# Nanobody designs against a DUF4279 domain-containing protein

Target, a DUF4279 domain-containing protein: MSCILRVSGESLNVDSLLSEFQLEADRSWKKGEPRTLKGKLYTDSGANFVASGADLDEFNRQVNEATKYLEINAPVISEIVKFPGIQDAVLDFGVSLKEGYVTQFAYLPPKLIQLAASAGIGIEISHYACGNDDGEDS

Starting nanobody, numbered sequentially along the chain: QLQLVESGGGLVQAGGSMRLSCAASGSIKNYLMGWHRQAPGKQRELVAAIYRENTVYDDSVKGRFTISRDNTKNTVYLQMNSLKVEDTAVYYCARLPLLTPDNPYYWGQGTQVTVSS

Predicted starting complex, target first:
């Protein structure tokens, strides 16, 4: 999953959020749960929703699909960002870094930027090194 | 099974107004509801959507169309003002997926809107 809407907060009751809006998250977590096998714990609670299933090397497709996702879901996202305990709401794009390239461009069109800002969400680009796009956890 | 039944379509002169209704067989209170349209030879496109008190509109209809809902009647409305010939299409009521691919679309059968010059 390469483009994800992520909502989170230190005091968020994620089960209440999902129940209030009758949502099924792609993934959810709770403050204090194990985040890594090395004993790091989540410092917040949150949930992920798939905004685009396009691959890490399909950035323009992620942008097009995420733009349509925001156009349709803006009314729901506007309610979610106001839910008690939400501190962060982010649209996260995944990009593979290609070996041997001097530069890679990630263009964010004005329409996407306007929709994200209007919905009260930020934009994040997660860069993945060549051959290392799974199991990455910090 | 949720059923959606559109009504209110027909023929109208350019500059005129029309109100579409969509009666749902079940509660719509906590669902993302919307109107789509499909003109001949074109793809079905979102016109407007509503969730609780929040609305979104396609740029081509902003300021002319208003989506609203009555939760006690389980009904969604589309008020269409200042109609143009290019608004001619079959209009579909829908319950749209909420943030997840596991929520299927539910479509009405559609109602024809024809705007004459």
């Amino acid at each position: 999953m390469s483009c994800i809407l992520r909502v989170s907060g230190e005091s968020l009751n994620v089960d209440s959020l999902l129940s209030e809006f009758q949502l099924e998250a792609d993934r959810s977590w709770k403050k204090g749960e194990p985040r890594t096998l090395k004993g790091k714990l989540y410092t917040d609670s949150g949930a992920n929703f798939v905004a685009s299933g396009a691959d890490l090397d399909e950035f323009n497709r992620q942008v097009n699909e995420a733009t349509k996702y925001l156009e349709i879901n803006a009314p729901v996202i506007s309610e979610i960002v106001k839910f008690p305990g939400i501190q962060d709401a982010v649209l996260d794009f995944g990009v593979s870094l290609k070996e041997g390239y001097v530069t890679q461009f990630a263009y964010l069109p004005p329409k996407l930027i306007q929709l994200a800002a209007s919905a009260g969400i930020g934009i994040e680009i997660s860069h993945y090194a060549c051959g290392n796009d799974d199991g990455e956890d910090s | 099974q949720l059923q959606l039944v559109e009504s209110g379509g027909g023929l109208v002169q350019a500059g005129g107004s029309m109100r579409l209704s969509c009666a749902a067989s079940g509660s719509i209170k906590n669902y993302l509801m919307g109107w789509h349209r499909q003109a001949p030879g074109k793809q079905r496109e979102l016109v407007a959507a509503i969730y609780r008190e929040n609305t979104v509109y396609d740029d081509s209809v902003k300021g002319r169309f208003t989506i609203s809902r009555d939760n006690t009647k389980n009904t969604v409305y589309l008020q269409m003002n200042s109609l143009k010939v290019e608004d001619t299409a079959v209009y579909y009521c829908a319950r749209l997926p909420l943030l997840t691919p596991d929520n299927p679309y539910y479509w009405g059968q559609g109602t024809q809107v024809t705007v004459s010059s």

All structures and effects on binding were computed with a model, not measured.

## Design 1: Y31P/Y51N

Y31P/Y51N was predicted to weaken binding greatly. In the parent sequence, binder Tyr31 only grazed target Gln22, but Tyr51 in CDR2 lay against target Phe21, Pro75, Val76 and Glu79. The mutant could not be placed reliably. A small, polar asparagine probably covered this largely nonpolar patch poorly, although proline may also have distorted CDR1.

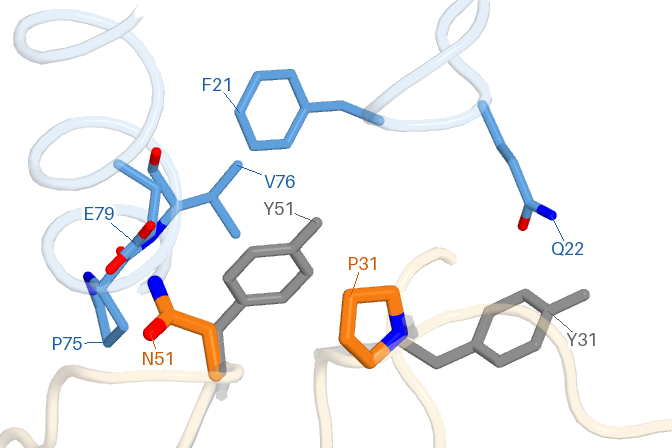
Y31P/Y51N overlaid on the parent pose, with old side chains gray, new ones orange, and target Phe21, Gln22, Pro75, Val76 and Glu79 blue. Each close-up shows one of several predicted models, with close polar atoms joined by dashes; only those that persist from model to model count as bonds in the text.

## Design 2: R52N/N54M

Predicted binding weakened sharply with R52N/N54M. Binder Arg52 had formed salt bridges with target Glu20 and Glu79, while binder Asn54 hydrogen-bonded to Glu79 and the target Pro75 backbone. No dependable complex emerged, plausibly because this acidic region lost both a positive partner and a polar one.

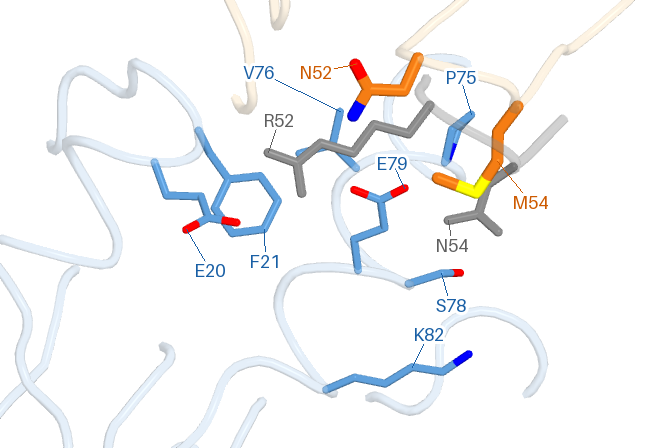
R52N/N54M beside target Glu20, Phe21, Pro75 and Glu79.

## Design 3: N30K/V56S

N30K/V56S was predicted to strengthen binding. Binder Lys30 rested against target Gln22, which the shorter asparagine had hardly reached. Binder Ser56 kept valine's contact with target Pro75, and framework Leu46 gained one with target Glu71. Lysine's reach may have helped, but neither mutation was tested alone. Both entered the parent sequence.

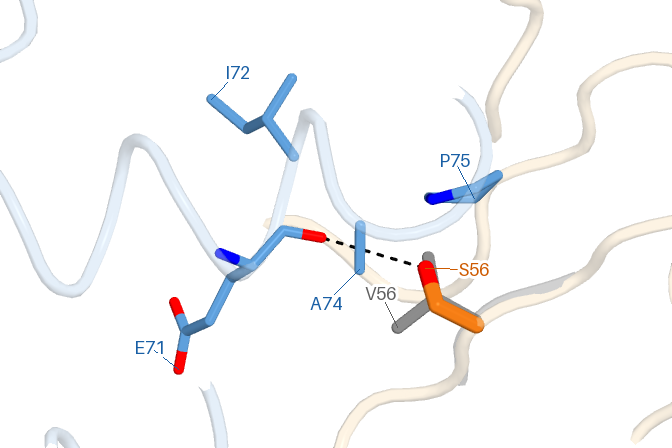
V56S near target Glu71, Ile72, Ala74 and Pro75.

## Design 4: L99Y/Y105F

With L99Y/Y105F, binding was predicted to weaken greatly. Binder Leu99 in CDR3 had nestled among target Leu23, Phe49, Tyr69, Asn73, Val76, Ile77 and Ile80, its backbone hydrogen-bonded to Tyr69 and Asn73. Binder Tyr105 had only brushed target Ile72. The mutant's placement was uncertain, but a bulky tyrosine in that hydrophobic pocket seemed the likelier problem.

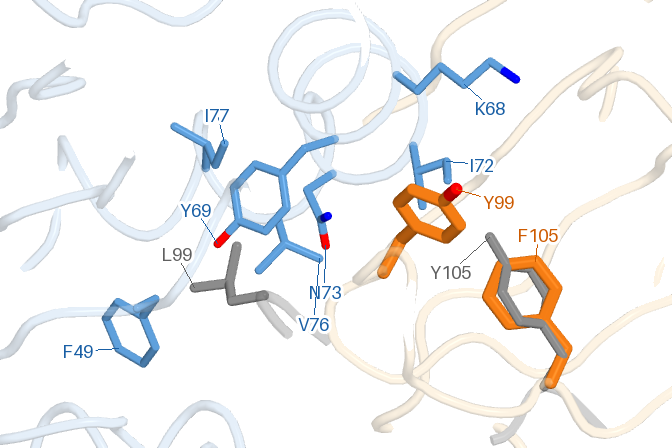
L99Y/Y105F superimposed on the parent pose, with target Phe49, Tyr69, Ile72 and Asn73.

## Design 5: L96F/L99V

L96F/L99V weakened predicted binding by a wide margin. Binder Leu96 had leaned on target Ile72, near the pocket holding binder Leu99, and the new side chains could not be located with confidence. Valine is hydrophobic but shorter than leucine and may have underfilled the pocket. An effect of Phe96 could not be excluded.

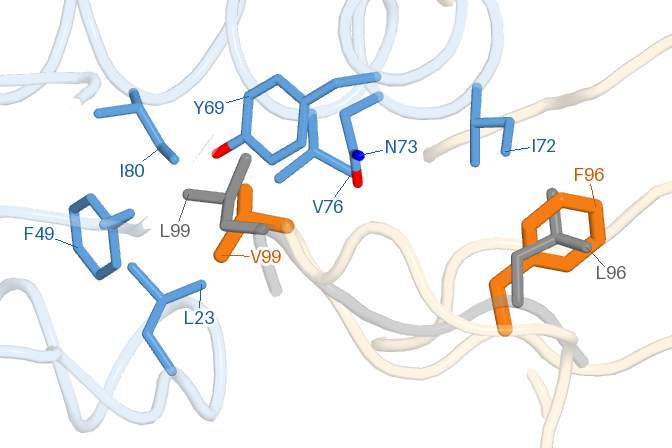
L96F/L99V among target Leu23, Phe49, Tyr69, Ile72 and Val76.

## Design 6: L99W/N103R

The model predicted that L99W/N103R would weaken binding severely. Binder Asn103 had made no lasting target contact, so suspicion fell mainly on tryptophan, which was probably too large for the space leucine had filled. There was no trustworthy bound structure to confirm this.

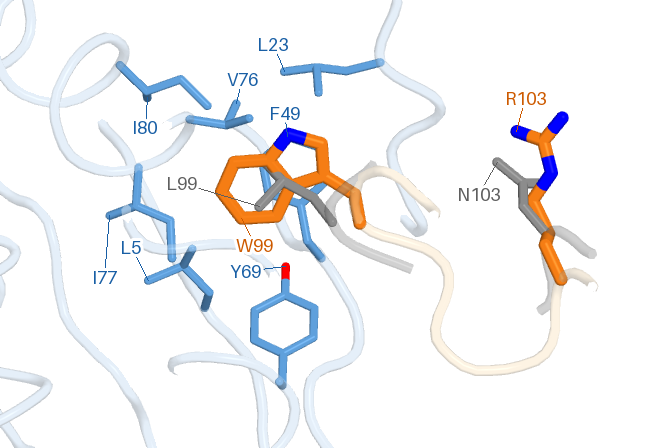
L99W/N103R with target Leu5, Leu23, Phe49, Tyr69 and Ile80.

## Design 7: Y51I/L99E

Y51I/L99E was expected to weaken binding greatly. It removed the binder's aromatic ring from target Phe21 and Pro75 and exchanged the pocket leucine for a carboxylate, leaving no convincing binding mode. Burying a charge among nonpolar residues is costly, though either mutation could have contributed.

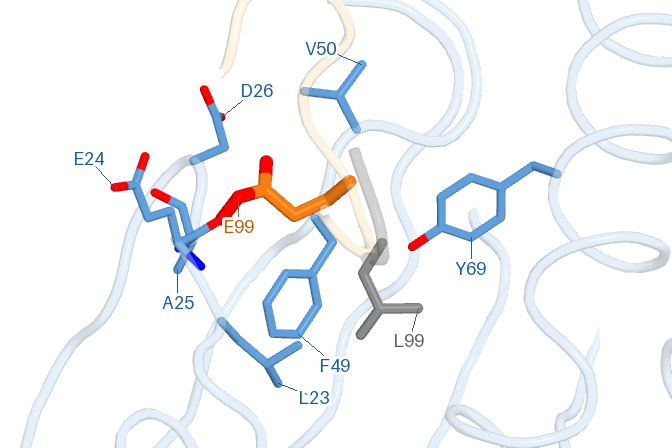
L99E near target Leu23, Glu24, Phe49 and Tyr69.

## Design 8: Y51F/N54S

Predicted binding strengthened with Y51F/N54S. Binder Phe51 retained the contacts with target Phe21, Pro75, Val76 and Glu79, suggesting that the tyrosine hydroxyl was dispensable. Binder Ser54 gave up the hydrogen bond to the Pro75 backbone but bonded to Glu79 through both its side chain and its backbone.

Binder Arg52 lost its salt bridge to Glu79 and binder Leu99 its contact with target Ile77, while binder Ala49 reached Pro75. The smaller serine may have let CDR2 settle more favorably against the target helix. Both mutations were carried forward.

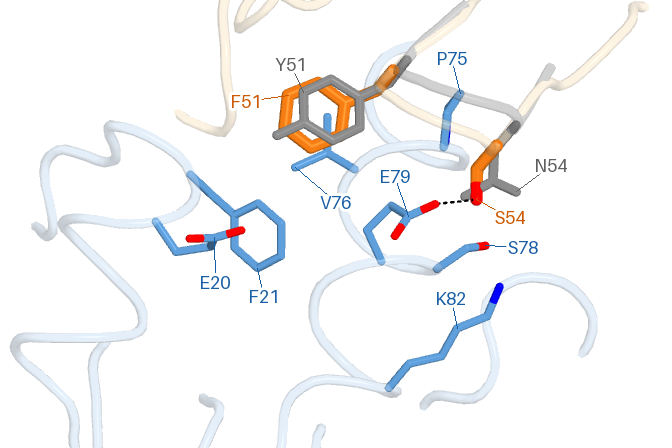
Y51F/N54S against target Phe21, Pro75, Val76 and Glu79.

## Design 9: L98P/Y105A

L98P/Y105A was predicted to strengthen binding and became the parent sequence. Binder Pro98 touched target Leu23 and Val76 as leucine had, whereas Ala105 lost tyrosine's faint contact with target Ile72. Binder Leu99 now reached target Leu5 and Ile77, and the binder Glu53 backbone bonded to target Glu79, although binder Leu32 left Ile72. Proline may have stiffened CDR3 in a shape that seated Leu99 well, but its effect was not separated from that of Y105A.

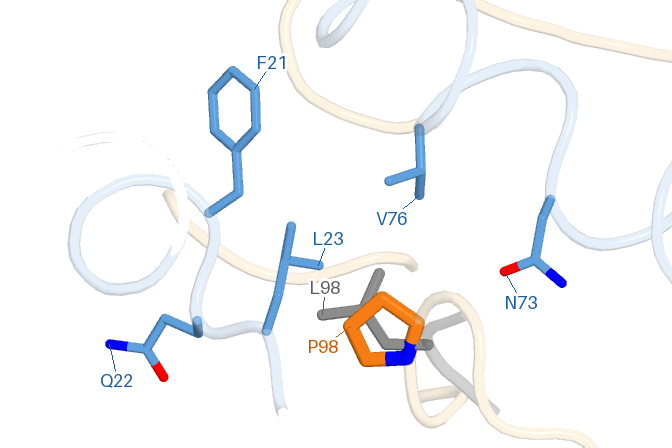
L98P beside target Phe21, Gln22, Leu23, Asn73 and Val76.

## Design 10: T100V/P101A

T100V/P101A left predicted binding essentially unchanged. Binder Val100, like threonine, only skimmed target Tyr69. Binder Ala101 kept proline's contact with Tyr69 and added target Ala51, and binder Leu99 reached target Ile80. These additions brought no evident benefit, and the pair was not adopted.

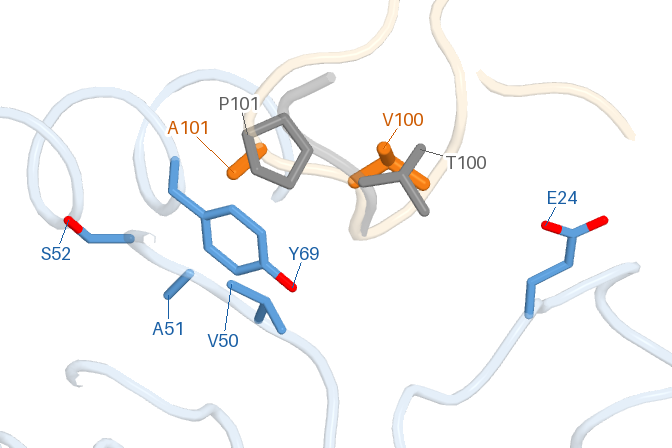
T100V/P101A near target Glu24, Val50, Ala51 and Tyr69.

## Design 11: P97K/P101A

Binding was predicted to stay about the same with P97K/P101A. Binder Pro97 had scarcely met target Asn73, whereas Lys97 formed a salt bridge with target Glu24. Binder Ala101 traded target Tyr69 for Val50, making a backbone-to-backbone hydrogen bond, and binder Asn103 met target Ile72. The cost of removing water from the charges, or of freeing a loop from two prolines, may have offset these gains. The parent sequence was retained.

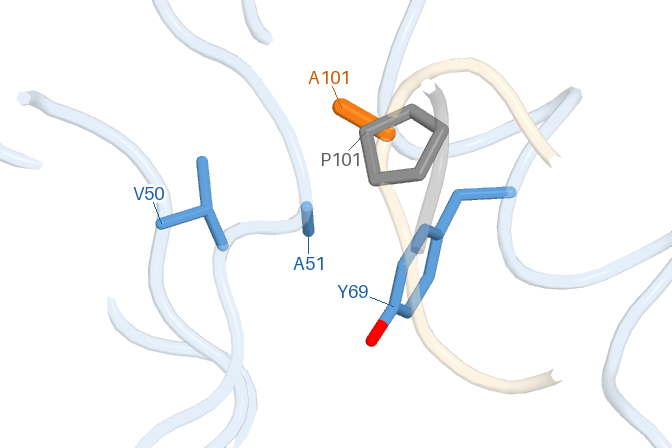
P101A with target Val50, Ala51 and Tyr69.

## Design 12: L96F/L99D

L96F/L99D was predicted to weaken binding drastically. Binder Phe96 engaged target Ile72 more fully than leucine had, but Asp99 lost most of the pocket, including the backbone hydrogen bonds to target Tyr69 and Asn73. It lay instead by target Leu23 and Glu24, bonded to the Glu24 backbone but close to that residue's negative charge. The binder's Leu46 and Glu53 also lost their holds on target Ile72 and Glu79, respectively. The pocket apparently could not accommodate an acid.

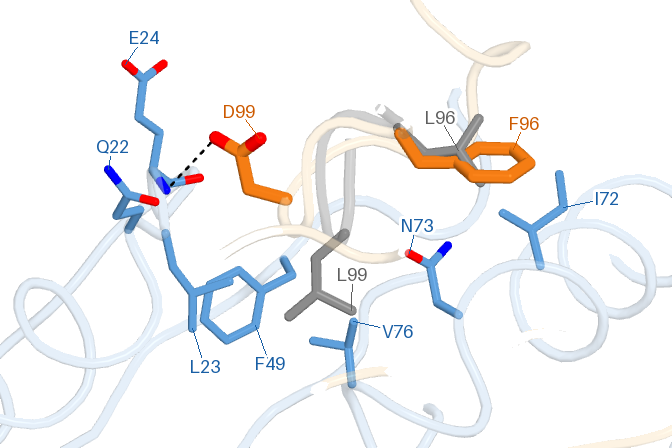
L96F/L99D with target Leu23, Glu24, Phe49, Ile72 and Asn73.

## Design 13: F51L/R52L/S54D/L99I

Modelled binding weakened greatly with F51L/R52L/S54D/L99I, and no reliable complex was obtained. The binder lost the ring facing target Phe21 and the charge paired with target Glu20, while an acid replaced the serine bonded to target Glu79. Isoleucine also altered the branching of the pocket residue. With so much disturbed, no single cause could be assigned.

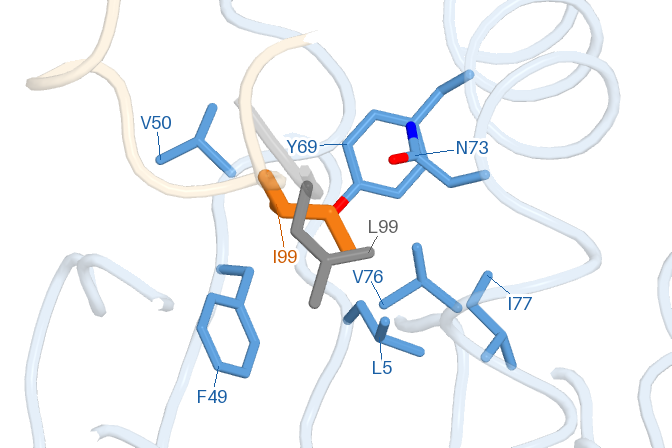
L99I laid onto the parent pose among target Leu5, Phe49, Tyr69, Asn73 and Val76.

## Design 14: K30N/Y31K/F51Y/P98L

K30N/Y31K/F51Y/P98L, which restored three starting residues, was predicted to weaken binding. Binder Lys30 and Tyr31 had both pressed against target Gln22, with Tyr31 also hydrogen-bonding to it, but their replacements made only glancing contact. Binder Tyr51 and Leu98 kept the same partners as before, yet the backbones of binder Glu53 and Ser54 no longer bonded to target Glu79. Looser attachment of both CDR1 and CDR2 could explain the decline.

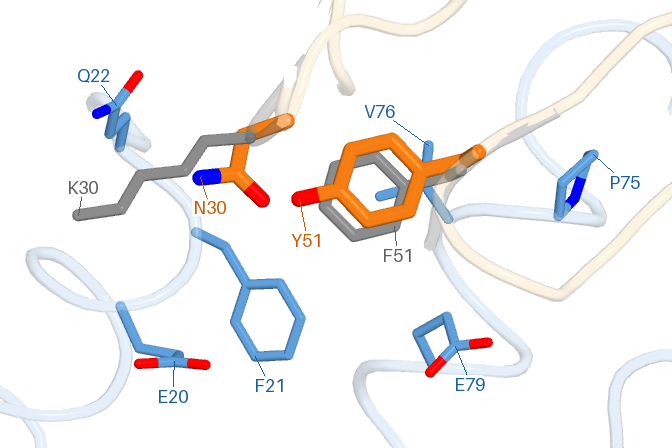
K30N and F51Y near target Phe21, Gln22, Pro75 and Glu79.

## Design 15: K30D/L32Y

For K30D/L32Y, the prediction was much weaker binding. Binder Tyr32 kept leucine's contacts with target Pro75 and Val76 and also reached target Ile72, hydrogen-bonding to its backbone. However, binder Asp30 nearly let go of target Gln22, binder Ala49 left Pro75, and binder Glu53 lost its bond to target Glu79. Aspartate may have been unwelcome near the target's acidic residues, or the larger tyrosine may have displaced CDR2.

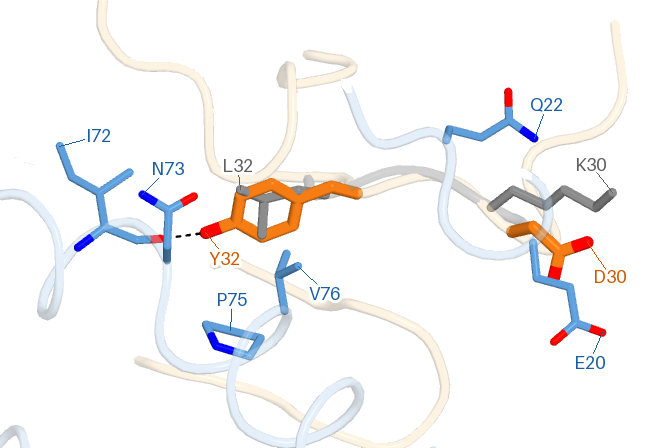
K30D/L32Y beside target Glu20, Gln22, Ile72, Pro75 and Val76.

## Design 16: R52H/S54I/S56E/L99M

R52H/S54I/S56E/L99M was predicted to weaken binding markedly, a large loss that left its position on the target unresolved. In the binder, mostly neutral histidine was unlikely to preserve the salt bridge to target Glu20, isoleucine lacked the hydroxyl that had bonded to target Glu79, and glutamate put a charge beside target Pro75. These changes obscured whether methionine alone could have served in the pocket.

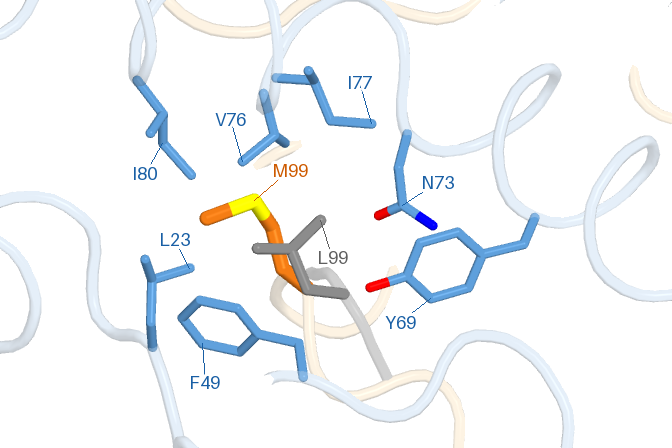
L99M overlaid on the parent pose, with target Leu23, Phe49, Tyr69, Val76 and Ile80.

## Design 17: I50L/F51V

I50L/F51V weakened predicted binding. Binder residue 50 remained at the fringe of target Pro75. Binder Val51 still touched target Pro75 and Val76 but fell short of Phe21 and Glu79, and the binder's Lys30 and Leu32 lost target Gln22 and Val76, respectively. This suggested that the patch needed the breadth of a ring as well as hydrophobicity.

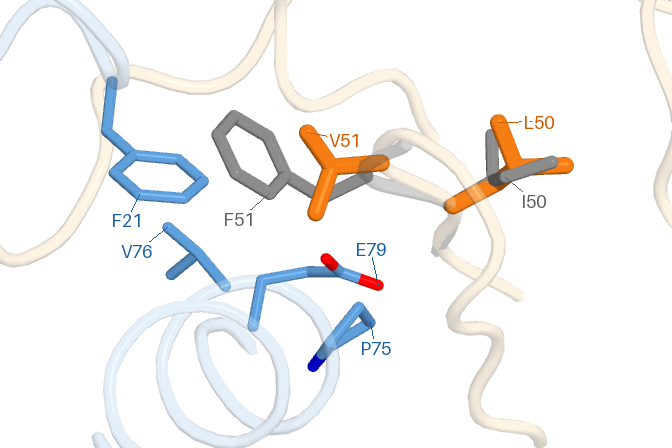
I50L/F51V facing target Phe21, Pro75, Val76 and Glu79.

## Design 18: L96M/T100V/P101A/D102G

L96M/T100V/P101A/D102G was predicted to strengthen binding, and all four mutations were kept. Binder Met96 settled on target Ile72, which leucine had only grazed in the parent sequence, and binder Asn103 joined it there. Binder Ala101 contacted target Val50 in place of Tyr69, while Val100 stayed marginal and Gly102, like aspartate, had no stable partner.

Because T100V/P101A had been neutral in design 10, the gain probably required L96M, D102G or both. Flexible methionine may have fitted Ile72 better, and glycine may have eased the loop's turn.

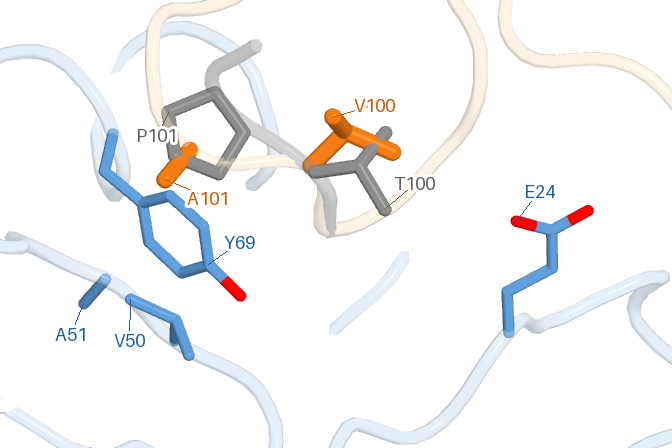
T100V and P101A beside target Glu24, Val50, Ala51 and Tyr69.

## The resulting sequence

Design 18 was the best overall, with much stronger predicted binding than the starting nanobody and a confidently modelled interface. It carried N30K/Y51F/N54S/V56S/L96M/L98P/T100V/P101A/D102G/Y105A, accumulated from designs 3, 8, 9 and 18.

Final sequence: QLQLVESGGGLVQAGGSMRLSCAASGSIKKYLMGWHRQAPGKQRELVAAIFRESTSYDDSVKGRFTISRDNTKNTVYLQMNSLKVEDTAVYYCARMPPLVAGNPAYWGQGTQVTVSS

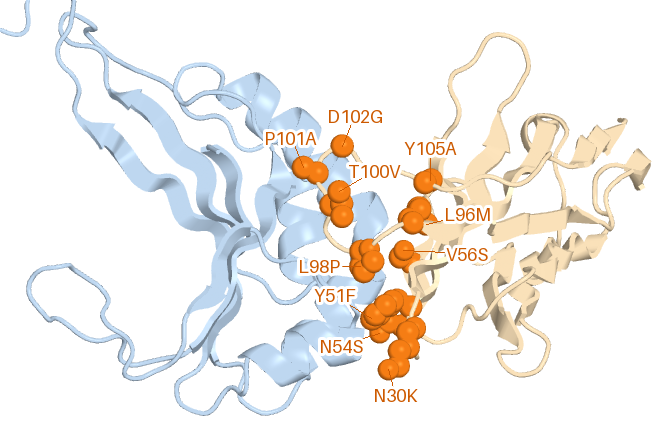
The whole final complex, with the target pale blue, the binder pale orange and side chains that differ from the start as orange spheres.

## What this target wants from a binder

The predictions favored two hydrophobic anchors on the binder. One was Leu99, filling the pocket lined by target Leu5, Leu23, Phe49, Tyr69 and Val76, with its backbone bonded to Tyr69 and Asn73. The other was an aromatic ring at position 51, phenylalanine in the best designs, spanning target Phe21, Pro75, Val76 and Glu79.

Around these anchors, the favored binder had positive Arg52 for target Glu20, small, polar Ser54 for target Glu79, and Lys30 and Tyr31 reaching target Gln22. Its nonpolar Leu32, Met96 and Pro98 together covered target Leu23, Ile72, Pro75 and Val76.

The predictions argued against replacing binder Leu99, since every design that did so fared far worse, whether the substitute was larger, smaller, similar in size or charged. They also disfavored nonaromatic residues at binder position 51, loss of Arg52, bulky or acidic residues at 54, and the K30D/L32Y pair. Mutations always came in groups, so these preferences for individual positions remained inferences.